Exploring a minibinder interface on the flavin prenyltransferase UbiX

A threonine near the end of a helix in the flavin prenyltransferase UbiX marks the centre of this site. The first two helices of a 65-residue minibinder converge on it, with nonpolar and charged target residues close by. All structures and binding effects described here come from computation, and none has been measured.

Target sequence: MTKRVLVAITGASGAIYGVRLVKALKTLDAEIHLVVSRWGAETLKFETGMTASALKQEADMVYREDDLTAGPASGSFDLDAMVVIPCSMKTLAGIAHGYADNLIARAADCALKERRKLILVPRETPLNLIHIRNMAIVTEAGAVVIPASPSFWSKPQTVEELVDSVVERVIAHIGLFQDNAAKWDETGQSQ

Starting binder: SRTALMIRLKIYDYMEKQGTLTNAGARRIPQVVNDNKAKVEAVKNGSPEEVEALVKELAEQVLAQ

This is the structural model for those sequences.
């Protein structure tokens, strides 16, 4: 079953997290919807040398940040999950307080009210109390905050491998890759 | 599985580096990995060389389709 996933790349350091998620989703049974904010496009180019145009070619559908007539702006748009990666502190604040003045914030607002999966991957250091409180607000509202805090247990040897440790957690929360003991039932082992 | 996702991304990266990756090719990676499930599971604890060899083999299968 193909999941429809909206990926939003915003203007926080860590554009590579968004790039790696798009690449990973491309290798999964996912319909990729992409929106890149103006600052997300600038950060992407600065940090990775990749243009927003190049990344958009990897997606199945592309939206403009300023297009509030687009499908994701409506609660009736059939979306399985939304991921904001990286999630800027501006975008976090807008979501936390219902200030939906662009497509990314509006689509996240819709995900919350429709009880769809909303995954936010903030990257900011240090954090101030406003940032922390906003993370608590979105969590209480039903979003999952997965900070861009990579794991080292796999002994990563490249930046990509390090970034992928976060991307893997995001994919698990989307529901595209789940370990499930029920699959043993199809082999005759589950009771 | 986590191993399967790792292998998918390594195939993607390998093909991109070689200049052989297309949108259609990337979308074939799931099928190629699924068709080679036993080999993919077997490299969970494999050496970097064993992983690299499998990645190259599977990339060739992606191109062949």
């Amino acid at each position: 079953m193909t999941k429809r996933v909206l990926v939003a790349i915003t203007g926080a350091s860590g554009a590579i997290y968004g790039v790696r998620l798009v690449k990973a989703l491309k290798t999964l049974d996912a319909e990729i919807h992409l929106v890149v904010s103006r600052w997300g496009a600038e950060t992407l180019k600065f940090e990775t040398g990749m243009t927003a145009s190049a990344l958009k070619q990897e997606a199945d559908m592309v939206y403009r940040e300023d297009d509030l007539t687009a499908g994701p702006a409506s609660g009736s748009f059939d979306l399985d999950a939304m991921v904001v990666i990286p999630c800027s502190m501006k975008t976090l604040a807008g979501i936390a307080h219902g200030y939906a003045d662009n497509l990314i914030a509006r689509a996240a607002d819709c995900a919350l009210k429709e009880r769809r999966k909303l995954i936010l991957v903030p990257r900011e250091t240090p954090l101030n109390l406003i940032h922390i409180r906003n993370m608590a607000i979105v969590t209480e509202a039903g979003a999952v905050v997965i900070p861009a805090s990579p794991s080292f247990w796999s002994k990563p040897q490249t930046v990509e491998e390090l970034v992928d440790s976060v991307v893997e957690r995001v994919i698990a929360h989307i529901g595209l890759f789940q370990d499930n003991a029920a699959k043993w039932d199809e082999t005759g082992q589950s009771q | 599985s986590r191993t399967a996702l790792m292998i998918r991304l390594k195939i993607y990266d390998y093909m991109e580096k070689q200049g052989t990756l297309t949108n259609a090719g990337a979308r074939r990676i799931p099928q190629v990995v699924n068709d080679n499930k036993a080999k993919v599971e077997a490299v969970k604890n494999g050496s970097p060389e064993e992983v690299e060899a499998l990645v190259k083999e599977l990339a060739e299968q992606v191109l062949a389709q």

Each variant makes one edit to the baseline, the best design so far.

Binder Leu9, in helix 1, rests against the target's Lys23 and Ala24. Is the L9W variant predicted to be a poorer binder than the baseline?

Result: Yes, a poorer binder in the prediction, so Leu9 stays. The variant cannot be placed reliably on the target. The indole may be too bulky for the space leucine fills.

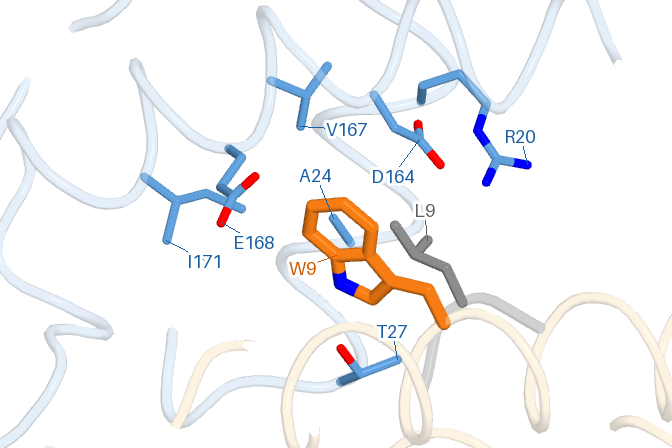
L9W, with the old side chain gray, the new one orange and target residues blue, including Ala24, Asp164 and Ile171. Dashes in these pictures mark polar contacts in a single prediction; the discussion ignores those that don't recur across predictions.

Binder Asp13, in helix 1, forms a salt bridge with target Arg20. In which direction, if any, does D13Q move predicted binding?

Result: Sharply downward, and the edit is dropped. No dependable binding mode emerges. Glutamine is longer and uncharged, which suggests that the charge pair helps anchor the binder.

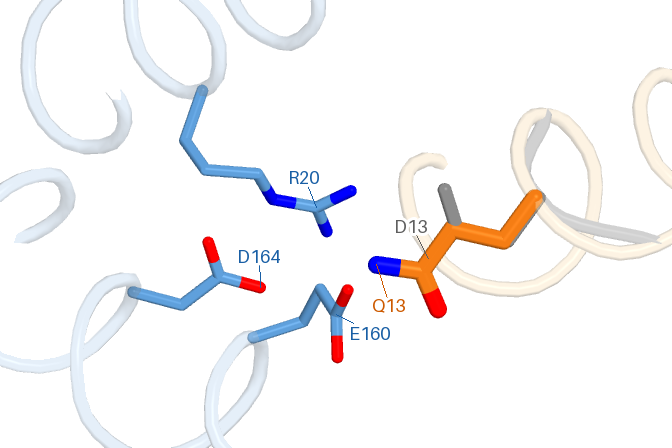
D13Q laid onto the earlier design's pose, near target Arg20, Glu160 and Asp164.

Binder Arg27, in helix 2, hydrogen-bonds to the target backbone at Lys26, Leu28 and Ala30, lies against that lysine and pairs with target Asp60. What is the expected effect of R27W?

Result: It is expected to diminish binding, so Arg27 stays. The variant's placement is uncertain. Tryptophan probably cannot replace a charged group that donates hydrogen bonds in several directions.

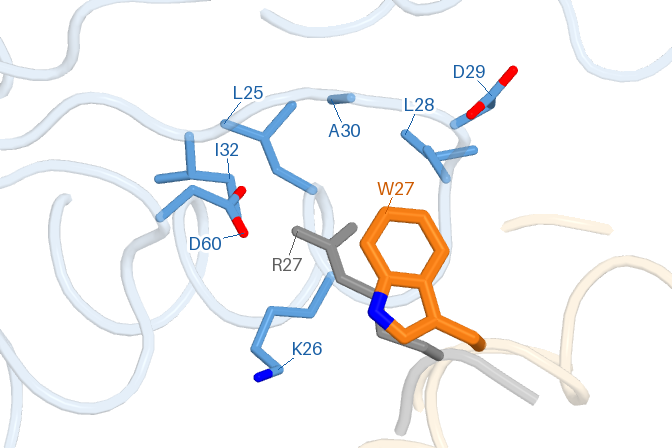
R27W beside target Lys26, Leu28, Ala30 and Asp60.

Binder Leu5, in helix 1, nestles against target Glu168, Ile171 and Phe177. Would you class L5Y as affinity-enhancing, affinity-reducing or neutral in the model?

Result: Affinity-reducing, as modelled, and it is set aside. Tyrosine keeps target Ile171 and Phe177 but trades Glu168 for Ala24 and Leu28, while binder Lys10 loses its salt bridge to target Glu161. The larger ring may nudge helix 1 out of position.

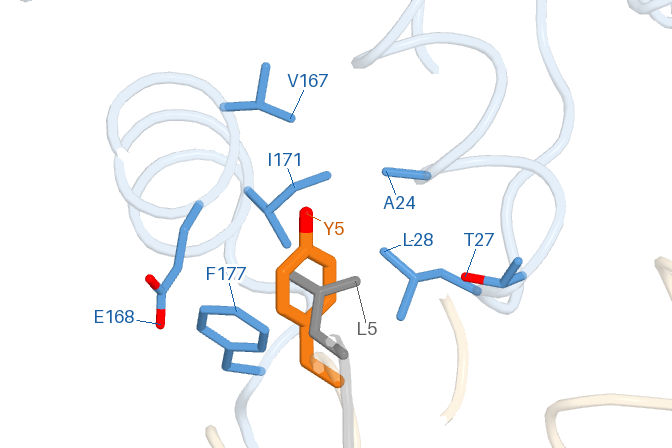
L5Y among target Ala24, Leu28, Glu168, Ile171 and Phe177.

Binder Ala26, in helix 2, sits against target Lys26. Does A26Q improve predicted binding, or is it a liability?

Result: It is a predicted liability, and alanine stays. Glutamine only grazes the lysine. Binder Asn23 loses its hydrogen bond to that lysine, and binder Arg27 loses both its packing there and its bond to the target's Ala30 backbone. A longer side chain seems to crowd its neighbours.

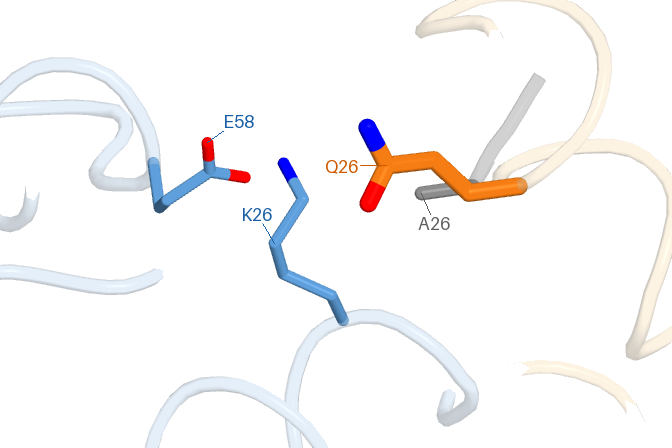
A26Q near target Lys26 and Glu58.

Binder Ala24, in helix 2, has no lasting contact with the target. Is the A24K variant computed to be a poorer binder than the baseline?

Result: No, it is computed to be about equivalent, and the baseline stands. Lysine finds no steady partner either, presumably because this position faces away from the site.

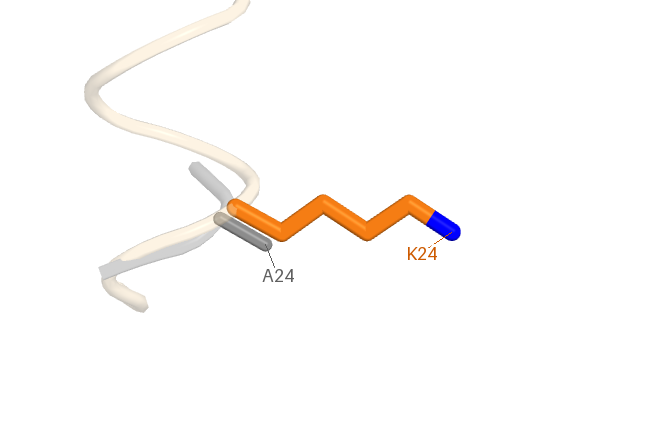
A24K, with no target residue close enough to draw.

Binder Arg27 ties helix 2 to the target's backbone and Asp60. Which way, if at all, does modelled binding shift with R27E?

Result: Downward, so the edit is discarded. Glutamate merely brushes target Lys26, and binder Ala26 no longer rests on that lysine. The likely reason is that a carboxylate can neither donate hydrogen bonds to backbone carbonyls nor pair with aspartate.

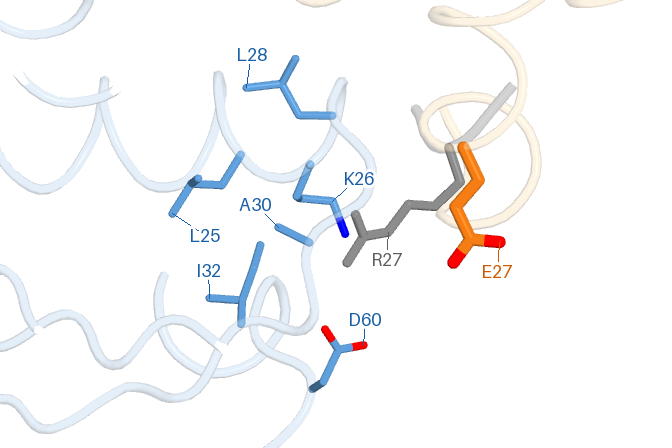
R27E with target Lys26, Leu28, Ala30 and Asp60.

Binder Pro30, in helix 2, leans on target Thr27. What effect on binding should we expect from P30M?

Result: It is expected to enhance binding, and this variant becomes the baseline. Met30 makes a backbone-to-backbone hydrogen bond with target Thr27 and lies against target Leu28 and Asp29. Binder Arg27 gains packing and a salt bridge with Asp29, although binder Leu5 leaves target Phe177 and binder Arg8 loses its bond to the Thr27 backbone. Proline has no backbone NH, so supplying one plausibly explains the gain.

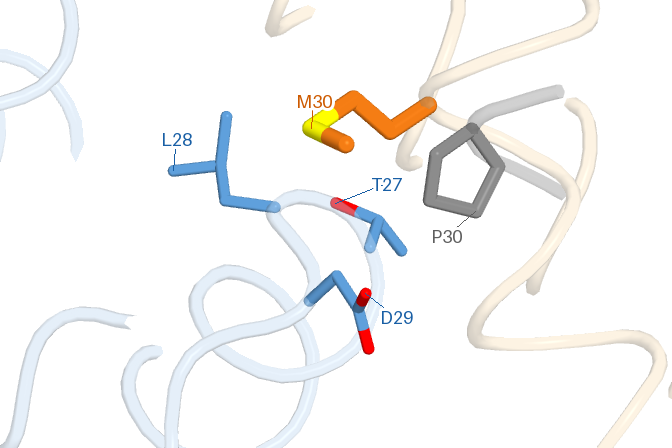
P30M next to target Thr27, Leu28 and Asp29.

Binder Lys37, in helix 2, just reaches target Asp185. Is K37E predicted to be affinity-enhancing, affinity-reducing or neutral?

Result: Neutral in the prediction, and it is not adopted. Glutamate has no steady target contact. Binder Leu5 and Arg8 recover their earlier contacts, while Met30's backbone bond and Arg27's links to target Asp29 disappear. These changes may roughly cancel.

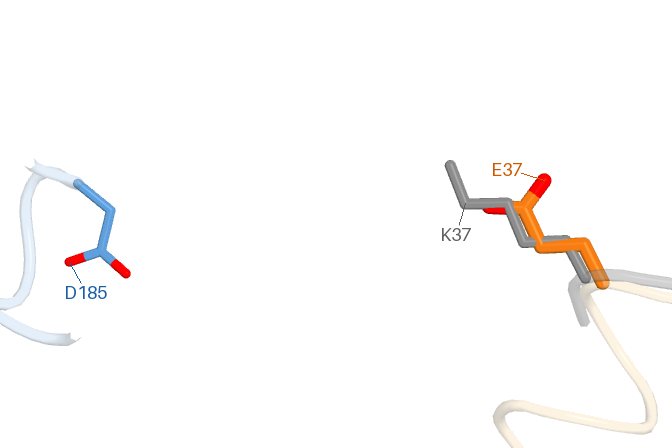
K37E near target Asp185.

Binder Asp13 pairs its charge with target Arg20. Does D13N, which puts an amide of similar size in helix 1, help computed binding, or is it a liability?

Result: It is a severe liability in the computation, so Asp13 stays. No trustworthy arrangement of the complex appears. Since asparagine keeps aspartate's shape yet fails as glutamine does, the negative charge is probably what matters.

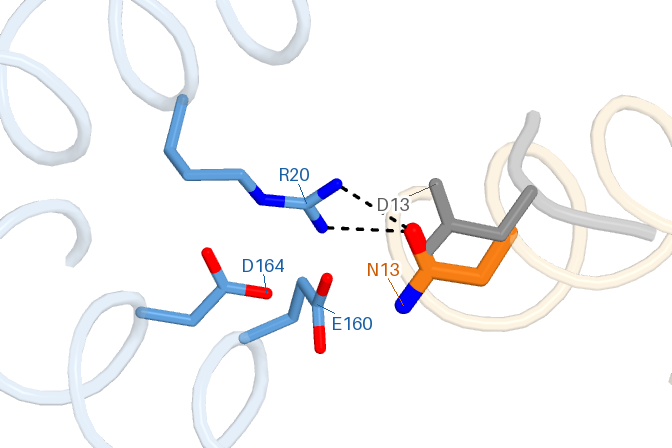
D13N with target Arg20, Glu160 and Asp164.

Binder Glu16, in helix 1, makes a salt bridge to target Lys23. Is the E16D variant expected to bind more poorly than the baseline?

Result: Yes, poorer binding is expected, and Glu16 is kept. Aspartate holds no steady contact. Met30's backbone bond and Arg27's links to target Asp29 also go, though binder Arg8 regains its bond to target Thr27. The same charge on a shorter side chain apparently cannot reach the lysine.

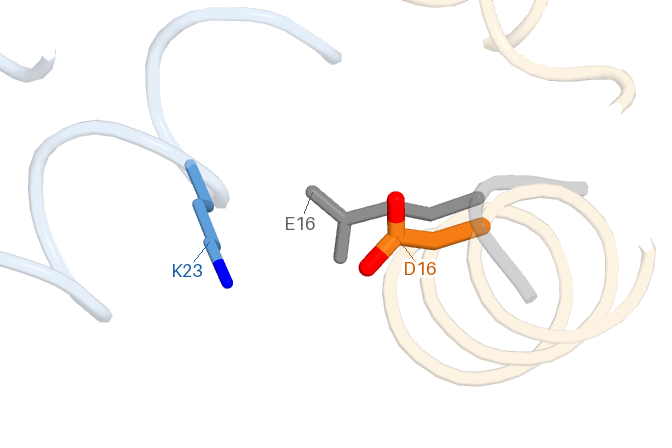
E16D and target Lys23.

Binder Ala26 presents just a methyl group from helix 2 to target Lys26. In what direction, if any, does A26M take predicted binding?

Result: Steeply downward, leaving the baseline unchanged. Methionine does lie against the lysine, and binder Leu5 regains target Phe177. However, binder Asn23 loses its bond to the lysine, and Arg27 stops packing against target Lys26 and Asp29. As with glutamine, bulk here seems to displace useful neighbours.

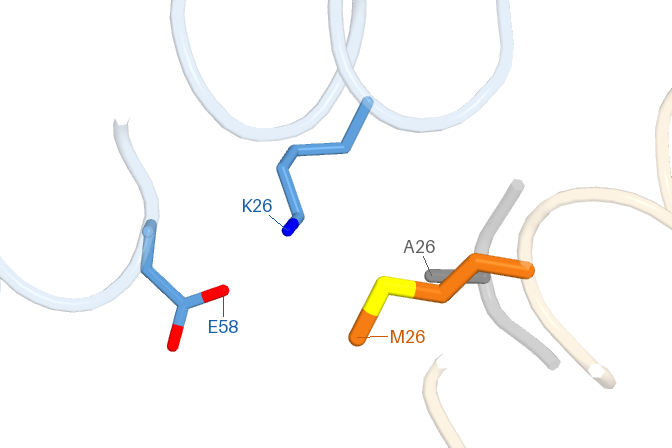
A26M beside target Lys26 and Glu58.

Binder Lys37 makes only glancing contact from helix 2 with target Asp185. In short, what is the expected effect of K37R?

Result: Essentially no effect is expected, and lysine stays. Arginine skims target Ala181 instead, suggesting a peripheral position. Met30's backbone bond and Arg27's links to target Asp29 vanish at no clear cost, a caution against giving them too much credit.

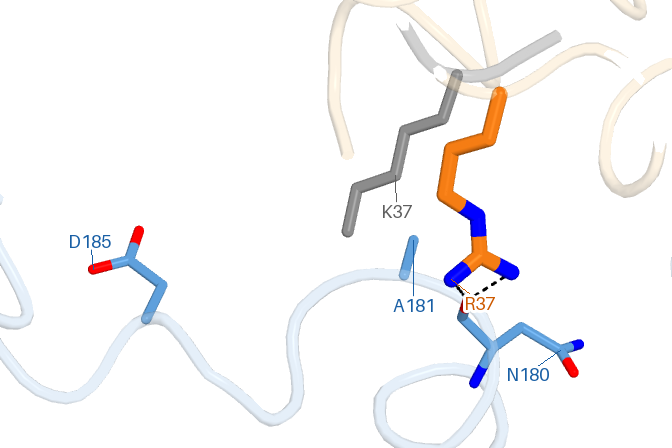
K37R near target Asn180, Ala181 and Asp185.

In this baseline, binder Leu9 in helix 1 fits against target Lys23, Ala24 and Asp164. How should L9D be classed for predicted affinity: enhancing, reducing or neutral?

Result: Strongly affinity-reducing in the model, and it is rejected. The variant has no well-defined placement. Aspartate probably sacrifices nonpolar packing while bringing a like charge close to target Asp164.

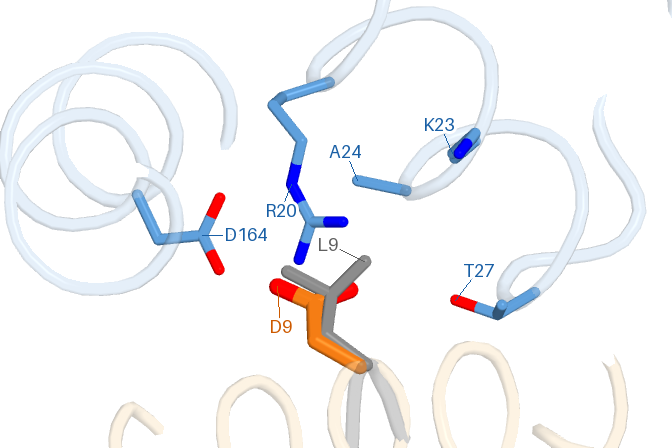
L9D laid onto the earlier design's pose, among target Arg20, Lys23, Ala24 and Asp164.

Binder Tyr12, in helix 1, lies across target Lys23 and Thr27. Is Y12T an improvement or a liability for modelled binding?

Result: A modelled liability, so tyrosine remains. Threonine scarcely reaches target Thr27, and binder Arg27 loses its packing against target Lys26 and its links to Asp29. Binder Leu5 gains contact with target Phe177, as do binder Arg8 and Met30 with Thr27, but these gains seem not to replace the ring's broad surface.

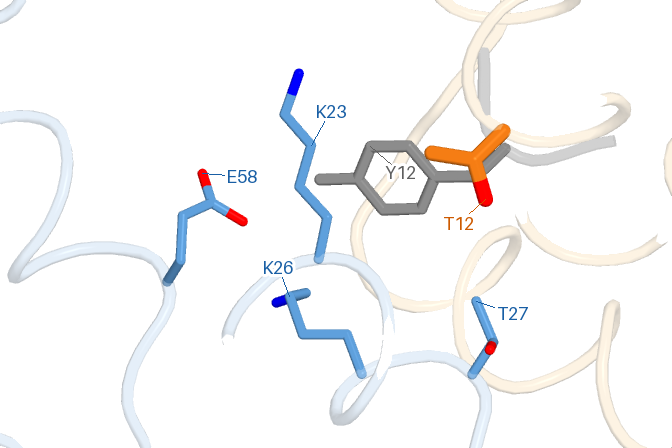
Y12T with target Lys23, Lys26, Thr27 and Glu58.

Binder Met30, in helix 2, bonds through its backbone to target Thr27 and touches target Leu28 and Asp29. Is the M30S variant predicted to be a poorer binder than the baseline?

Result: No, it is predicted to be a far better binder, and it becomes the baseline. Serine keeps the backbone bond and the Leu28 contact but releases Asp29, and binder Arg8 again bonds to the Thr27 backbone. A small residue may offer the backbone NH with less crowding, though the contacts do not fully explain so large a gain.

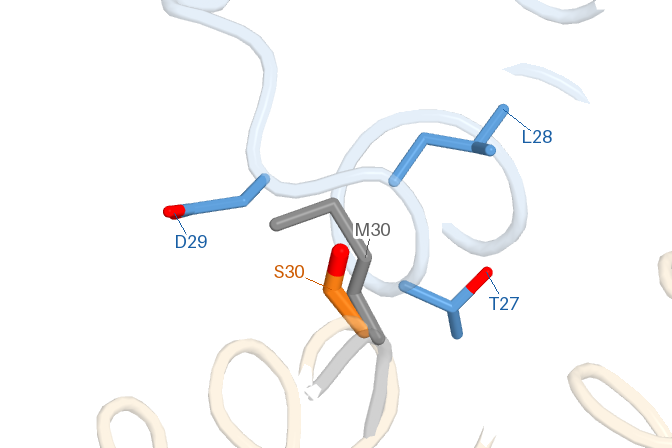
M30S beside target Thr27, Leu28 and Asp29.

Binder Glu16 still reaches from helix 1 to pair with target Lys23. Which way, if either, does E16L send computed binding?

Result: Downward, and the edit is dropped. Leucine makes only faint contact with the lysine. Taken with the aspartate variant, this suggests that the position needs both charge and reach.

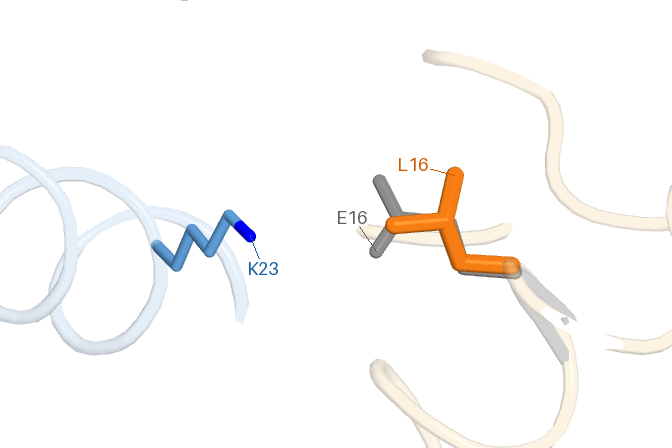
E16L and target Lys23.

Binder Glu52, in helix 3, makes no persistent contact with the target. What is E52L expected to do to binding?

Result: It is expected to have no appreciable effect, and the baseline stands. Leucine makes no steady contact either, as befits a position away from the interface.

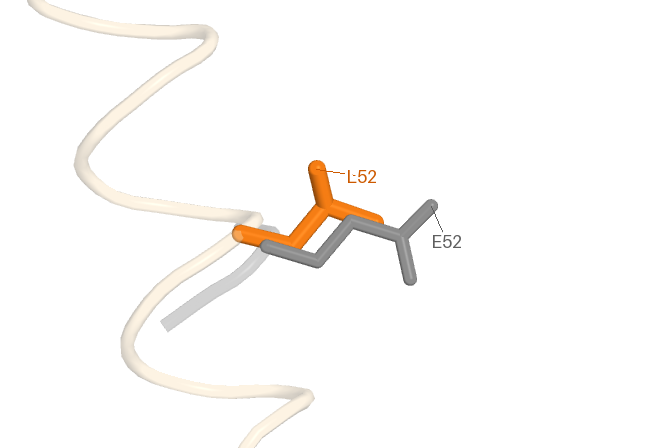
E52L, with no target residue near enough to be shown.

The best design overall is the Ser30 variant. It differs from the start only by P30S, reached by way of methionine, and is predicted to bind far better, with a confidently modelled interface.

Final binder: SRTALMIRLKIYDYMEKQGTLTNAGARRISQVVNDNKAKVEAVKNGSPEEVEALVKELAEQVLAQ

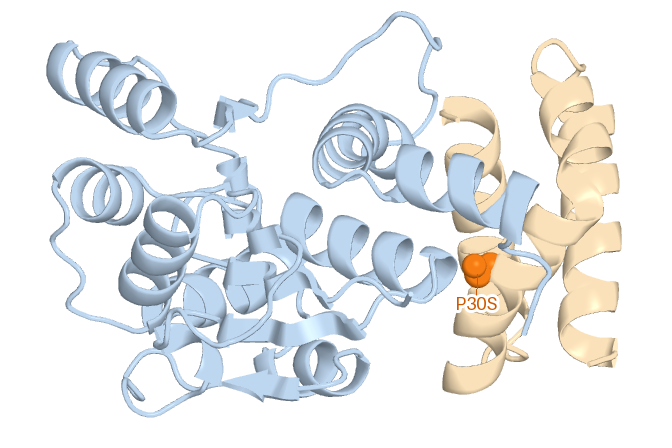
The whole final complex, with the target pale blue, the binder pale orange and the side chain changed by P30S as orange spheres.

Along binder helix 1, the predictions favor medium-sized nonpolar side chains beside well-matched charges. Leu5 fits target Glu168, Ile171 and Phe177, Leu9 fits target Lys23, Ala24 and Asp164, and Tyr12 covers target Lys23 and Thr27. Position 13 appears to need a negative charge for target Arg20, and position 16 a full-length glutamate for target Lys23. Binder Arg2, Arg8 and Lys10 engage target Glu168, Thr27 and Glu161 respectively, though no edit tests them.

Along helix 2, the predictions favor a small alanine at 26, an arginine at 27 for the target's loop backbone, Asp29 and Asp60, and a serine at 30 whose backbone can bond to target Thr27. Binder Asn23 and Ile29, also untested, touch target Lys26 and Thr27 respectively. The models disfavor large aromatics at binder positions 5, 9 and 27, acids at 9 and 27, threonine at 12, neutral amides at 13, a short or uncharged residue at 16, bulk at 26 and proline at 30. The edits tried at 24, 37 and 52 make little predicted difference.